# Mutational analysis of a nanobody designed against a CHC2-type zinc finger protein

The target was a zinc finger CHC2-type domain-containing protein from Betaproteobacteria.

Target sequence: MRTLVPGRHGLDRFDRARLPDPLTYYAAELERLRPTGNSGRHASARCPFHDDTHPSLTVNLETGAFRCHVPECGAHGRGVLDFHMARYGLGFVAAAKELGAWRTTP

Starting nanobody, numbered sequentially along the chain: EVQLVESGGGLVQPGGSLTLSCAASGFTFSDYDMAWYRQAPGKKRELVAYIFDEGGTLYMKSVKGRFTISRDNAKNSVYLQMNSLRAEDTAVYYCAAKNYDSTLFYWGQGTLVTVSS

Predicted starting complex, target first:
Amino acid sequence: MRTLVPGRHGLDRFDRARLPDPLTYYAAELERLRPTGNSGRHASARCPFHDDTHPSLTVNLETGAFRCHVPECGAHGRGVLDFHMARYGLGFVAAAKELGAWRTTP
Amino acid sequence: EVQLVESGGGLVQPGGSLTLSCAASGFTFSDYDMAWYRQAPGKKRELVAYIFDEGGTLYMKSVKGRFTISRDNAKNSVYLQMNSLRAEDTAVYYCAAKNYDSTLFYWGQGTLVTVSS
Repeated sequence: MRTLVPGRHGLDRFDRARLPDPLTYYAAELERLRPTGNSGRHASARCPFHDDTHPSLTVNLETGAFRCHVPECGAHGRGVLDFHMARYGLGFVAAAKELGAWRTTP
Repeated sequence: EVQLVESGGGLVQPGGSLTLSCAASGFTFSDYDMAWYRQAPGKKRELVAYIFDEGGTLYMKSVKGRFTISRDNAKNSVYLQMNSLRAEDTAVYYCAAKNYDSTLFYWGQGTLVTVSS
């Protein structure tokens, strides 16, 4: 018998190491992606969560964390999985499957 | 018509080096970001190195320090210098081009790199 909470039976199928690296993911998902600052750890891009005419989204290319700086939008998250869930209206399992982070064999 | 033509792939021993080239035509080369992706058997295509239209570069973690992407806008070409090659670098390598204002990529046909004893 598993000790997981009901509705979380799939957490042992989730493999964080299979998530796409943030640079790969955001280069394919975002328009106007440009590095900011000297380190190259952060980038700005056009926010896909509202009708954005100026780059207002900041992403962390190491962690995948993102934040839109337009108060009326306010989109944010801790990583590419959170971004994918919010961008496409997906639950955790569905987003993990689309990102290739759901093991199909135990 | 957009065309991206890769060359320079082949068989190389571990620790060896190769230079990949990609000749581009059909668009204003200096307005595009360029990238190298690779796909090993049974794996997803992954970004290896990215070079922005203004020359900034980003690399996947496992190749940083070993691979160098560069571009020559006068020759409409992008290059990937691959040093200290490992067996896990074996893949088909694809040249890609991306306009700043879109998420659409154009792709080459790929060149095979095999790293084996």

All structures were predicted by computation, and all outcomes were calculated from their binding interfaces rather than measured.

## 1. Position 98

Valine in place of Lys98 yielded a binder predicted to grip the target less firmly than the starting nanobody, which remained the working design. This CDR3 lysine had only grazed target Ala27 and Leu30. The mutant could not be placed with confidence, and such light contacts did not explain the loss.

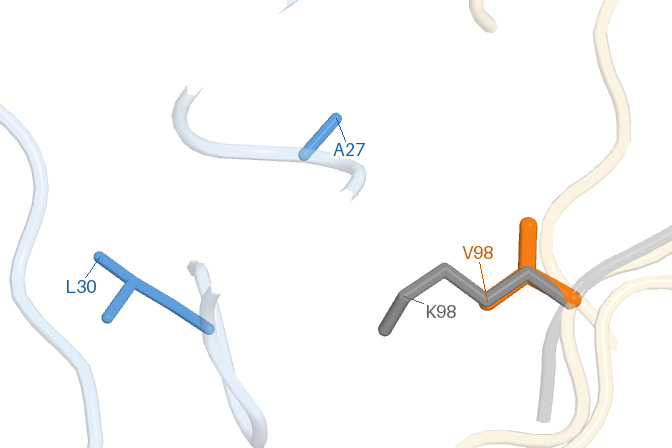
Valine (orange) in place of Lys98 (gray), overlaid on the earlier pose, with target Ala27 and Leu30 (blue). Here and below, any dashes link polar atoms that lie close in one sampled model; some don't hold up in repeat predictions, and the text doesn't count them.

## 2. Positions 52, 101 and 103

With tyrosine in place of Phe52, asparagine in place of Asp101 and valine in place of Thr103, interaction was predicted to be disfavoured. In CDR2, Phe52 had rested against target Arg34 and Pro35. In CDR3, Asp101 had formed a salt bridge with target Arg32, and Thr103 had lain against target Glu29 and Leu30. No reliable complex emerged, and the mutations' effects could not be separated here.

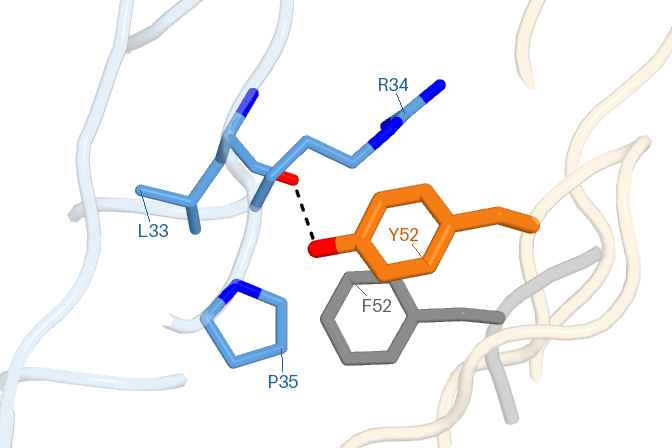
Tyrosine in place of Phe52, with target Leu33, Arg34 and Pro35.

## 3. Positions 33, 98 and 101

Asparagine in place of Asp33, isoleucine in place of Lys98 and glutamate in place of Asp101 were together detrimental to predicted binding. Asp33, in CDR1, had paired with target Arg34, and Asp101 with target Arg32. Neutralising one acid, lengthening the other or removing the lysine might each have contributed, but the mutant's placement was too uncertain to tell.

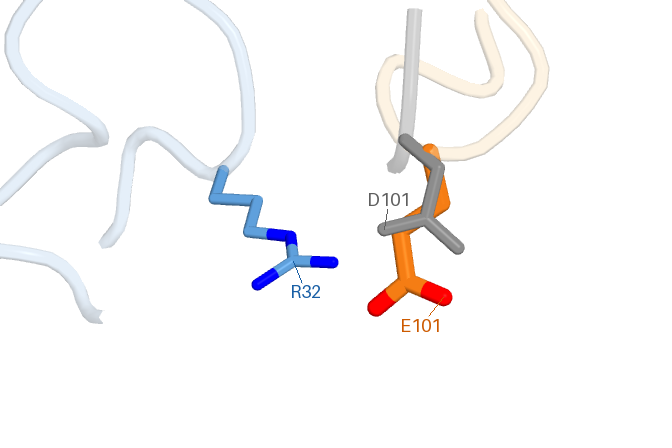
Glutamate in place of Asp101, overlaid on the earlier pose, with target Arg32.

## 4. Positions 53, 99 and 100

Threonine in place of Asp53, serine in place of Asn99 and leucine in place of Tyr100 were expected to strengthen binding, and all three entered the working design. In CDR2, position 53 exchanged a salt bridge with target Arg34 for a glancing contact. In CDR3, neither residue at position 99 engaged the target consistently, while Leu100 preserved the tyrosine's backbone hydrogen bond to target Arg32 and its packing against Arg32 and Arg34. These contacts did not account for the gain, and no single mutation could be credited.

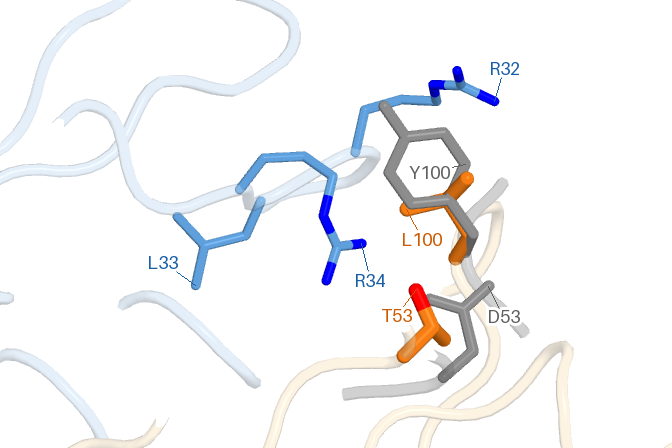
Leucine in place of Tyr100 and threonine in place of Asp53, with target Arg32, Leu33 and Arg34.

## 5. Position 104

With serine in place of Leu104, the target was predicted to be engaged about as well as by the working design, which was kept. Neither CDR3 residue made a lasting contact. Elsewhere, framework Lys44 gained a hydrogen bond to the backbone of target Leu99, while binder Asp33 lost its salt bridge with target Arg34, changes that may have offset each other.

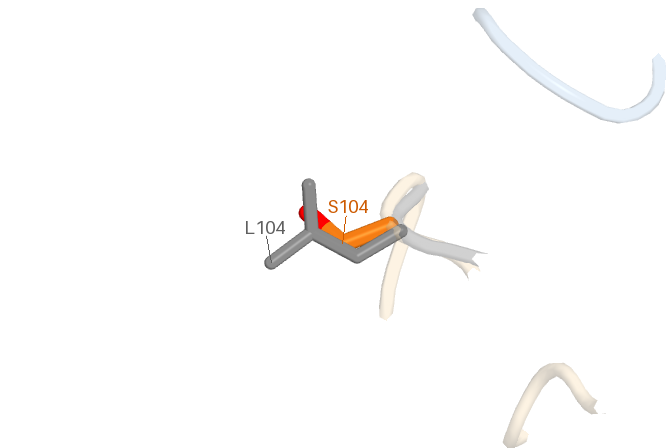
Serine in place of Leu104, with no target residue near enough to be drawn.

## 6. Position 52

With arginine in place of Phe52, the modelled complex seemed far more loosely bound. The phenylalanine had packed against target Arg34 and Pro35, whereas the mutant had no dependable pose. A long, positively charged side chain probably suited the neighbourhood of the target's own arginine poorly.

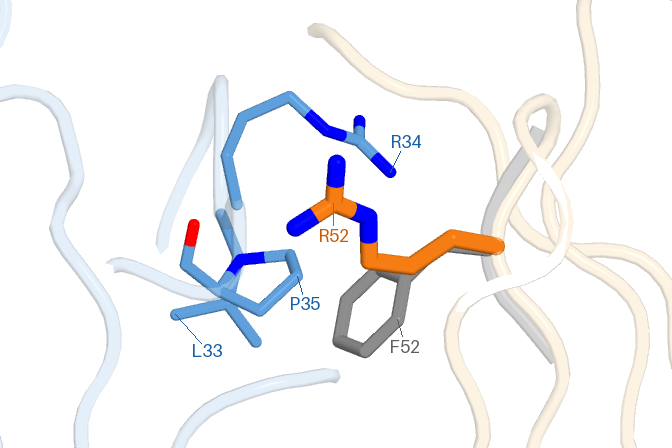
Arginine in place of Phe52, overlaid on the earlier pose, with target Leu33, Arg34 and Pro35.

## 7. Position 101

Serine in place of Asp101 gave a binder with a weaker predicted grip than the working design. Serine is short and uncharged, and cannot reproduce the aspartate's salt bridge with target Arg32. Although the mutant's contacts remained unresolved, this isolated mutation suggested that the charge pair was useful.

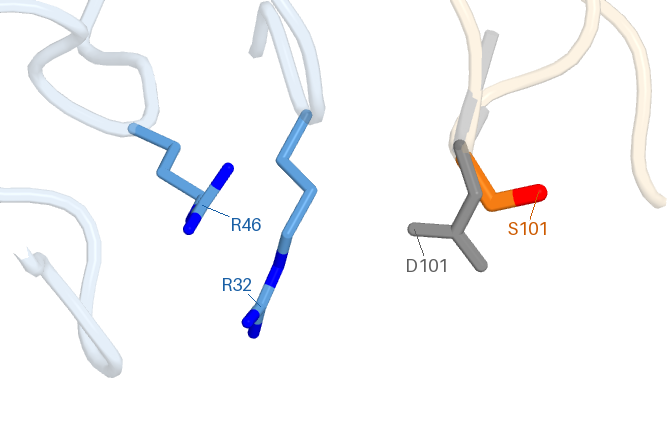
Serine in place of Asp101, with target Arg32 and Arg46.

## 8. Position 52

With tyrosine in place of Phe52 as the sole mutation, interaction was computed to be disfavoured. Tyrosine adds only a hydroxyl to the ring that had lain against target Arg34 and Pro35. There may have been little room for a larger side chain, though no trustworthy pose was available to confirm this.

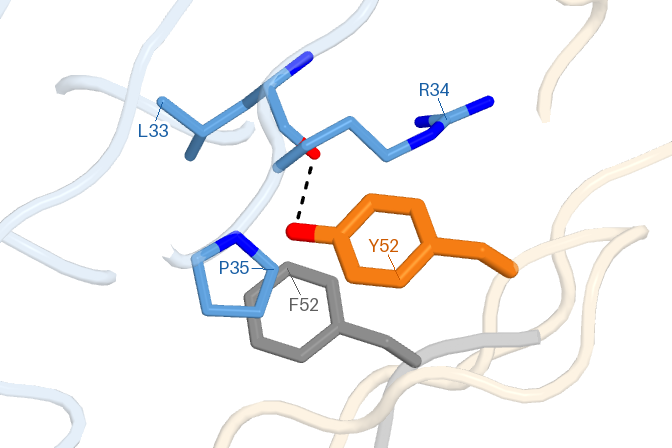
Tyrosine in place of Phe52, shown beside target Leu33, Arg34 and Pro35.

## 9. Positions 54, 100 and 105

Aspartate in place of Glu54, tyrosine in place of Leu100 and proline in place of Phe105 were together highly detrimental to predicted binding. Glu54, in CDR2, had formed a salt bridge with target Arg34, Leu100 had contacted target Arg32 and Arg34, and Phe105, in CDR3, had covered target Ala27 and Ala28. A shorter acid might have lost reach, and proline both removes the aromatic surface and constrains the backbone. The mutant could not be reliably positioned, however, and the cause was not isolated.

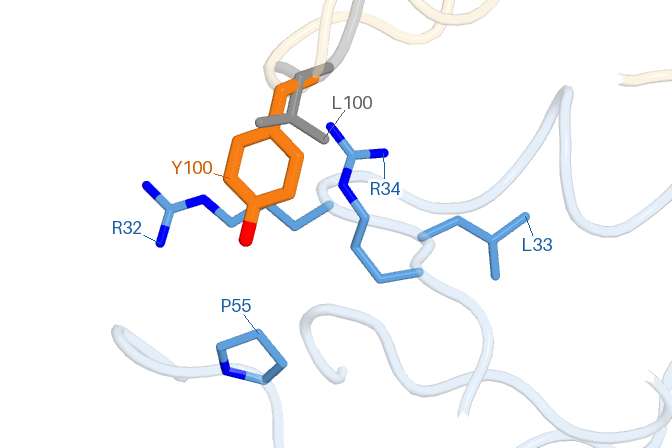
Tyrosine in place of Leu100, with target Arg32, Leu33, Arg34 and Pro55.

## 10. Position 52

Aspartate in place of Phe52 was expected to strengthen binding greatly, and this mutant became the working design. The aspartate gave up the ring's contact with target Pro35, but still packed against Arg34 and added a salt bridge to it. Binder Leu58 gained packing against target Leu33 and Pro35, and framework Leu47 gained a backbone hydrogen bond to target Thr24. Binder Leu100 lost its backbone bond to target Arg32 and its packing against Arg34. The benefit could therefore have come from the new charge or from a smaller residue letting the interface resettle.

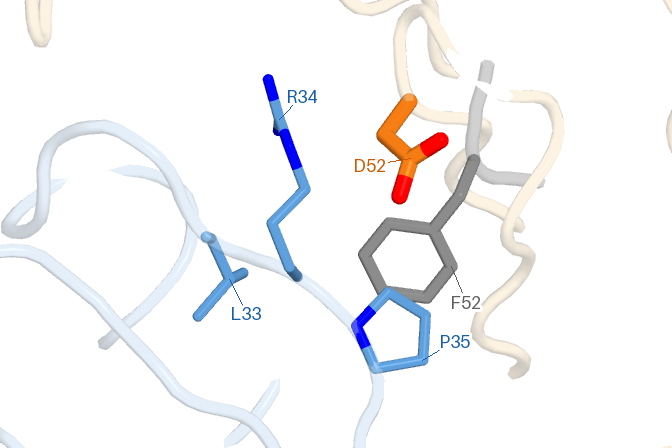
Aspartate in place of Phe52, with target Leu33, Arg34 and Pro35.

## 11. Positions 57, 100 and 102

With glutamine in place of Thr57, serine in place of Leu100 and glycine in place of Ser102, predicted engagement roughly matched that of the working design, and none was retained. Position 57, in CDR2, still brushed target Pro35, and position 102, in CDR3, still brushed target Glu31. Ser100 recovered the backbone hydrogen bond with target Arg32, a contact that needs no particular side chain, without a net gain.

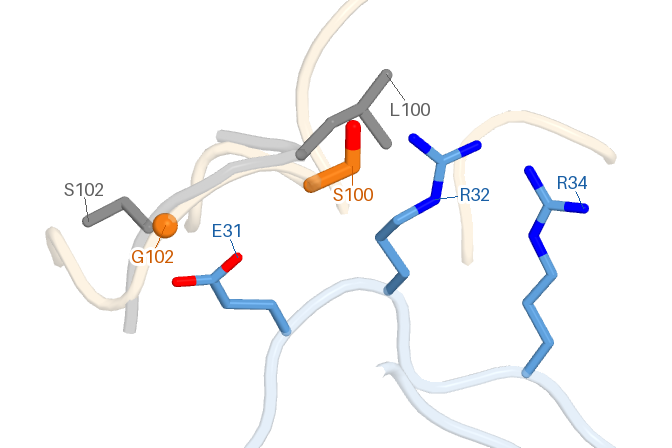
Serine in place of Leu100 and glycine in place of Ser102, with target Glu31, Arg32 and Arg34.

## 12. Position 50

With arginine in place of Tyr50, the computed complex appeared much more loosely bound. This CDR2 tyrosine had packed against target Ala27 and Leu33. Arginine kept the Leu33 contact and hydrogen-bonded to its backbone, but brought positive charge close to target Arg34. Binder Lys98 gained packing against target Ala28 while losing its bond to the Ala27 backbone, and binder Thr103 lost packing against target Glu29 and Leu30. Repulsion and these disturbances plausibly outweighed the new contacts.

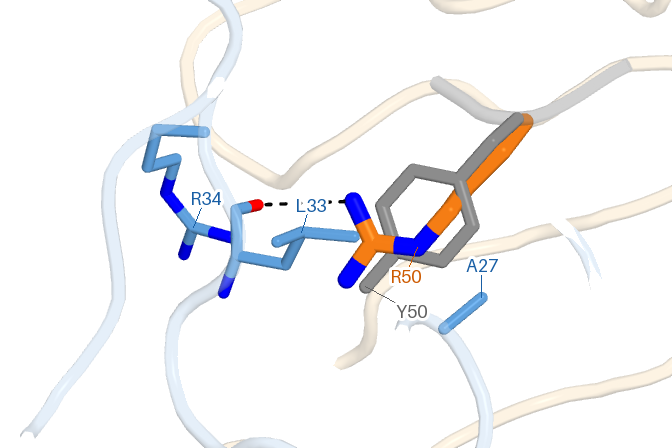
Arginine in place of Tyr50, with target Ala27, Leu33 and Arg34.

## 13. Position 100

Glutamine in place of Leu100 produced a binder predicted to hold the target about as firmly as the working design, so leucine stayed. The leucine had by now only skimmed target Glu31, Arg32 and Arg34, whereas glutamine hydrogen-bonded to Arg34. The bond may have added little because polar groups must give up interactions with water to pair.

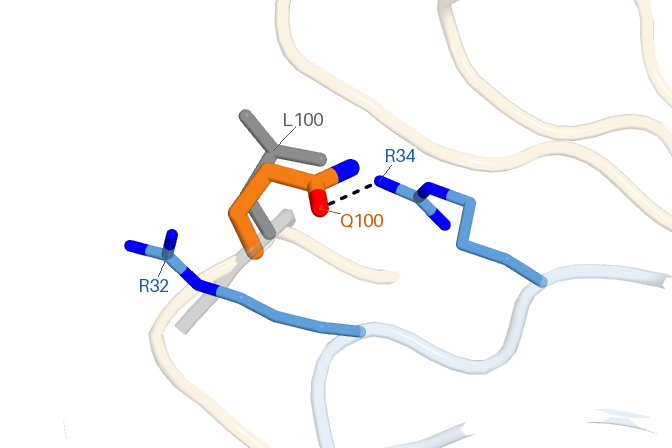
Glutamine in place of Leu100, with target Arg32 and Arg34.

## 14. Position 52

With threonine in place of Asp52, interaction was predicted to be favoured, and the mutation was carried forward. Threonine packed against target Arg34 without the aspartate's salt bridge, while binder Glu54 gained a salt bridge to that arginine. Negative charge at position 52 was thus dispensable. The advantage of both aspartate and threonine over phenylalanine more likely reflected their small, polar side chains.

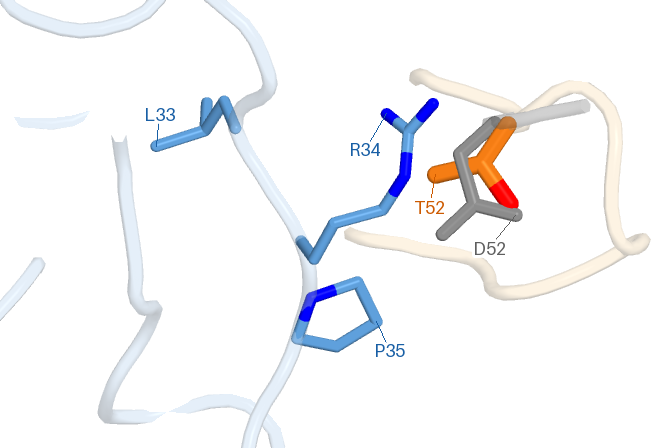
Threonine in place of Asp52, with target Leu33, Arg34 and Pro35.

## 15. Position 58

Isoleucine in place of Leu58 was essentially neutral for predicted binding and was not adopted. At this CDR2 position, both isomers nestled against target Leu23, Leu33, Pro35 and Leu61, although binder Tyr50 lost its packing against target Ala27 in the mutant. The hydrophobic patch apparently tolerated either branching pattern.

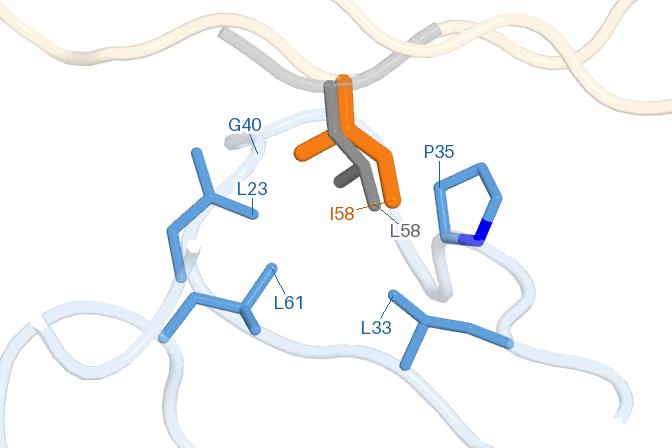
Isoleucine in place of Leu58, with target Leu23, Leu33, Pro35, Gly40 and Leu61.

## 16. Position 103

Glutamine in place of Thr103 was expected to leave binding about unchanged, and the working design stood. Threonine had made only marginal contact with target Ala28 through Glu31. Glutamine packed against target Glu29 and hydrogen-bonded to its backbone, and binder Asp101 gained a salt bridge with target Arg46. However, binder Lys98 lost its bond to the backbone of target Ala27, which may have cancelled these gains.

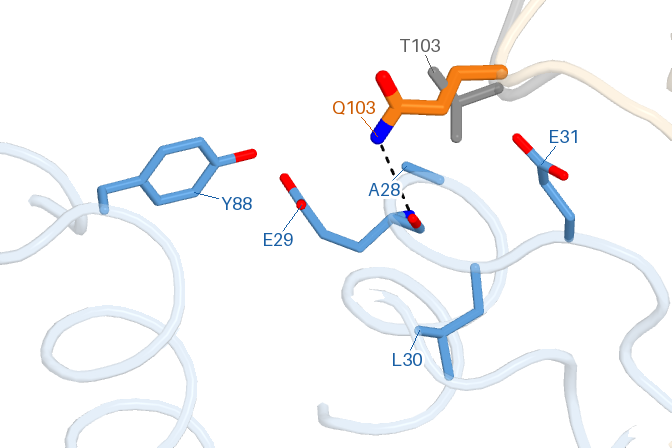
Glutamine in place of Thr103, with target Ala28, Glu29, Leu30, Glu31 and Tyr88.

## 17. Position 103

With tryptophan in place of Thr103, the target was predicted to be engaged less well than by the working design. Despite its size, tryptophan found no consistent contact to replace the threonine's light touch on target Ala28 through Glu31. The rigid ring may have been harder to accommodate than a flexible glutamine.

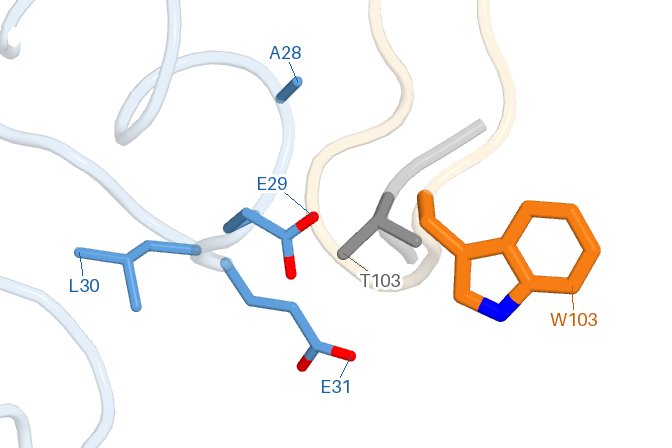
Tryptophan in place of Thr103, with target Ala28, Glu29, Leu30 and Glu31.

## 18. Position 98

With methionine in place of Lys98, the modelled complex seemed far less tightly bound. The lysine had donated hydrogen bonds to the backbone of target Ala27 and Leu30, at the end of a helix, where exposed carbonyls can favour a positive group. Methionine is similarly unbranched but lacks the amine. Although the mutant's pose was uncertain, this result and the earlier loss with valine suggested that the amine mattered.

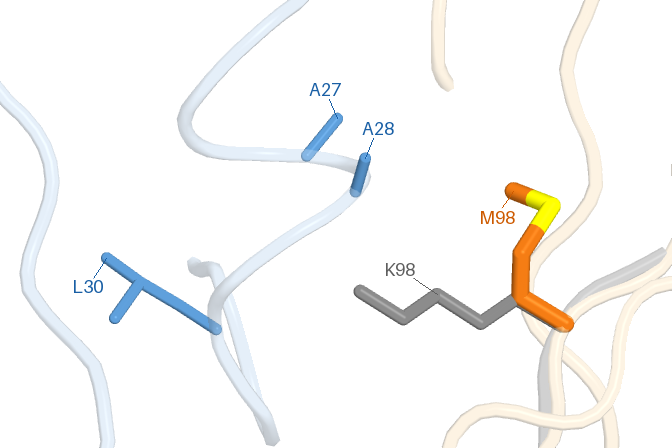
Methionine in place of Lys98, overlaid on the earlier pose, with target Ala27, Ala28 and Leu30.

## The resulting design and the target's preferences

The best design overall was mutant 14, with a confidently modelled interface and far better predicted binding than the starting nanobody. It carried threonine in place of both Phe52 and Asp53, serine in place of Asn99 and leucine in place of Tyr100.

Final sequence: EVQLVESGGGLVQPGGSLTLSCAASGFTFSDYDMAWYRQAPGKKRELVAYITTEGGTLYMKSVKGRFTISRDNAKNSVYLQMNSLRAEDTAVYYCAAKSLDSTLFYWGQGTLVTVSS

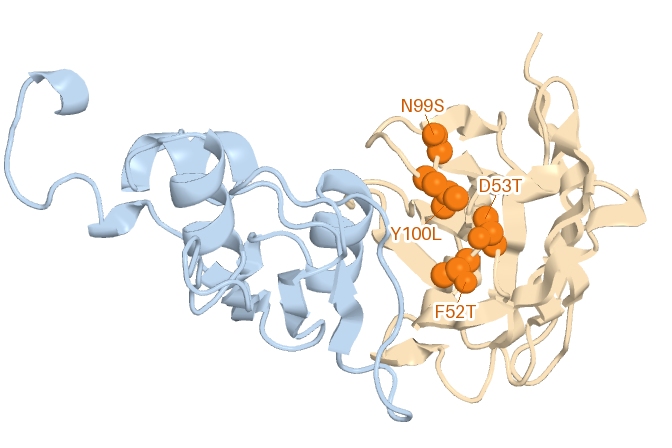
The whole final complex, with the target in pale blue, the binder in pale orange and side chains that differ from the start as orange spheres.

The predictions favoured acidic partners for the target's loop arginines: binder Asp33 and Glu54 for Arg34, and binder Asp101 for Arg32. They also favoured lysine at binder position 98, bonded to the backbone of target Ala27 and Leu30. The clearest gains came from a small, polar residue at position 52 beside target Arg34, with threonine preferred to aspartate.

Hydrophobic side chains carried much of the remaining interface. Binder Leu58, for which isoleucine served about equally well, covered target Leu23, Leu33, Pro35 and Leu61, while binder Leu47, Tyr50 and Phe105 lined the target helix between Leu23 and Ala28. Binder Leu100 lay against target Arg32, although polar residues had been tolerated at that position. Framework Lys44 and Lys64 added hydrogen bonds to the target backbone but were never varied.

The predictions argued against arginine at binder positions 50 and 52, aromatic rings at 52, hydrophobic replacements for Lys98, loss of the acid at 101 and tryptophan at 103. Additional hydrogen bonds from positions 100 and 103 brought no clear predicted advantage.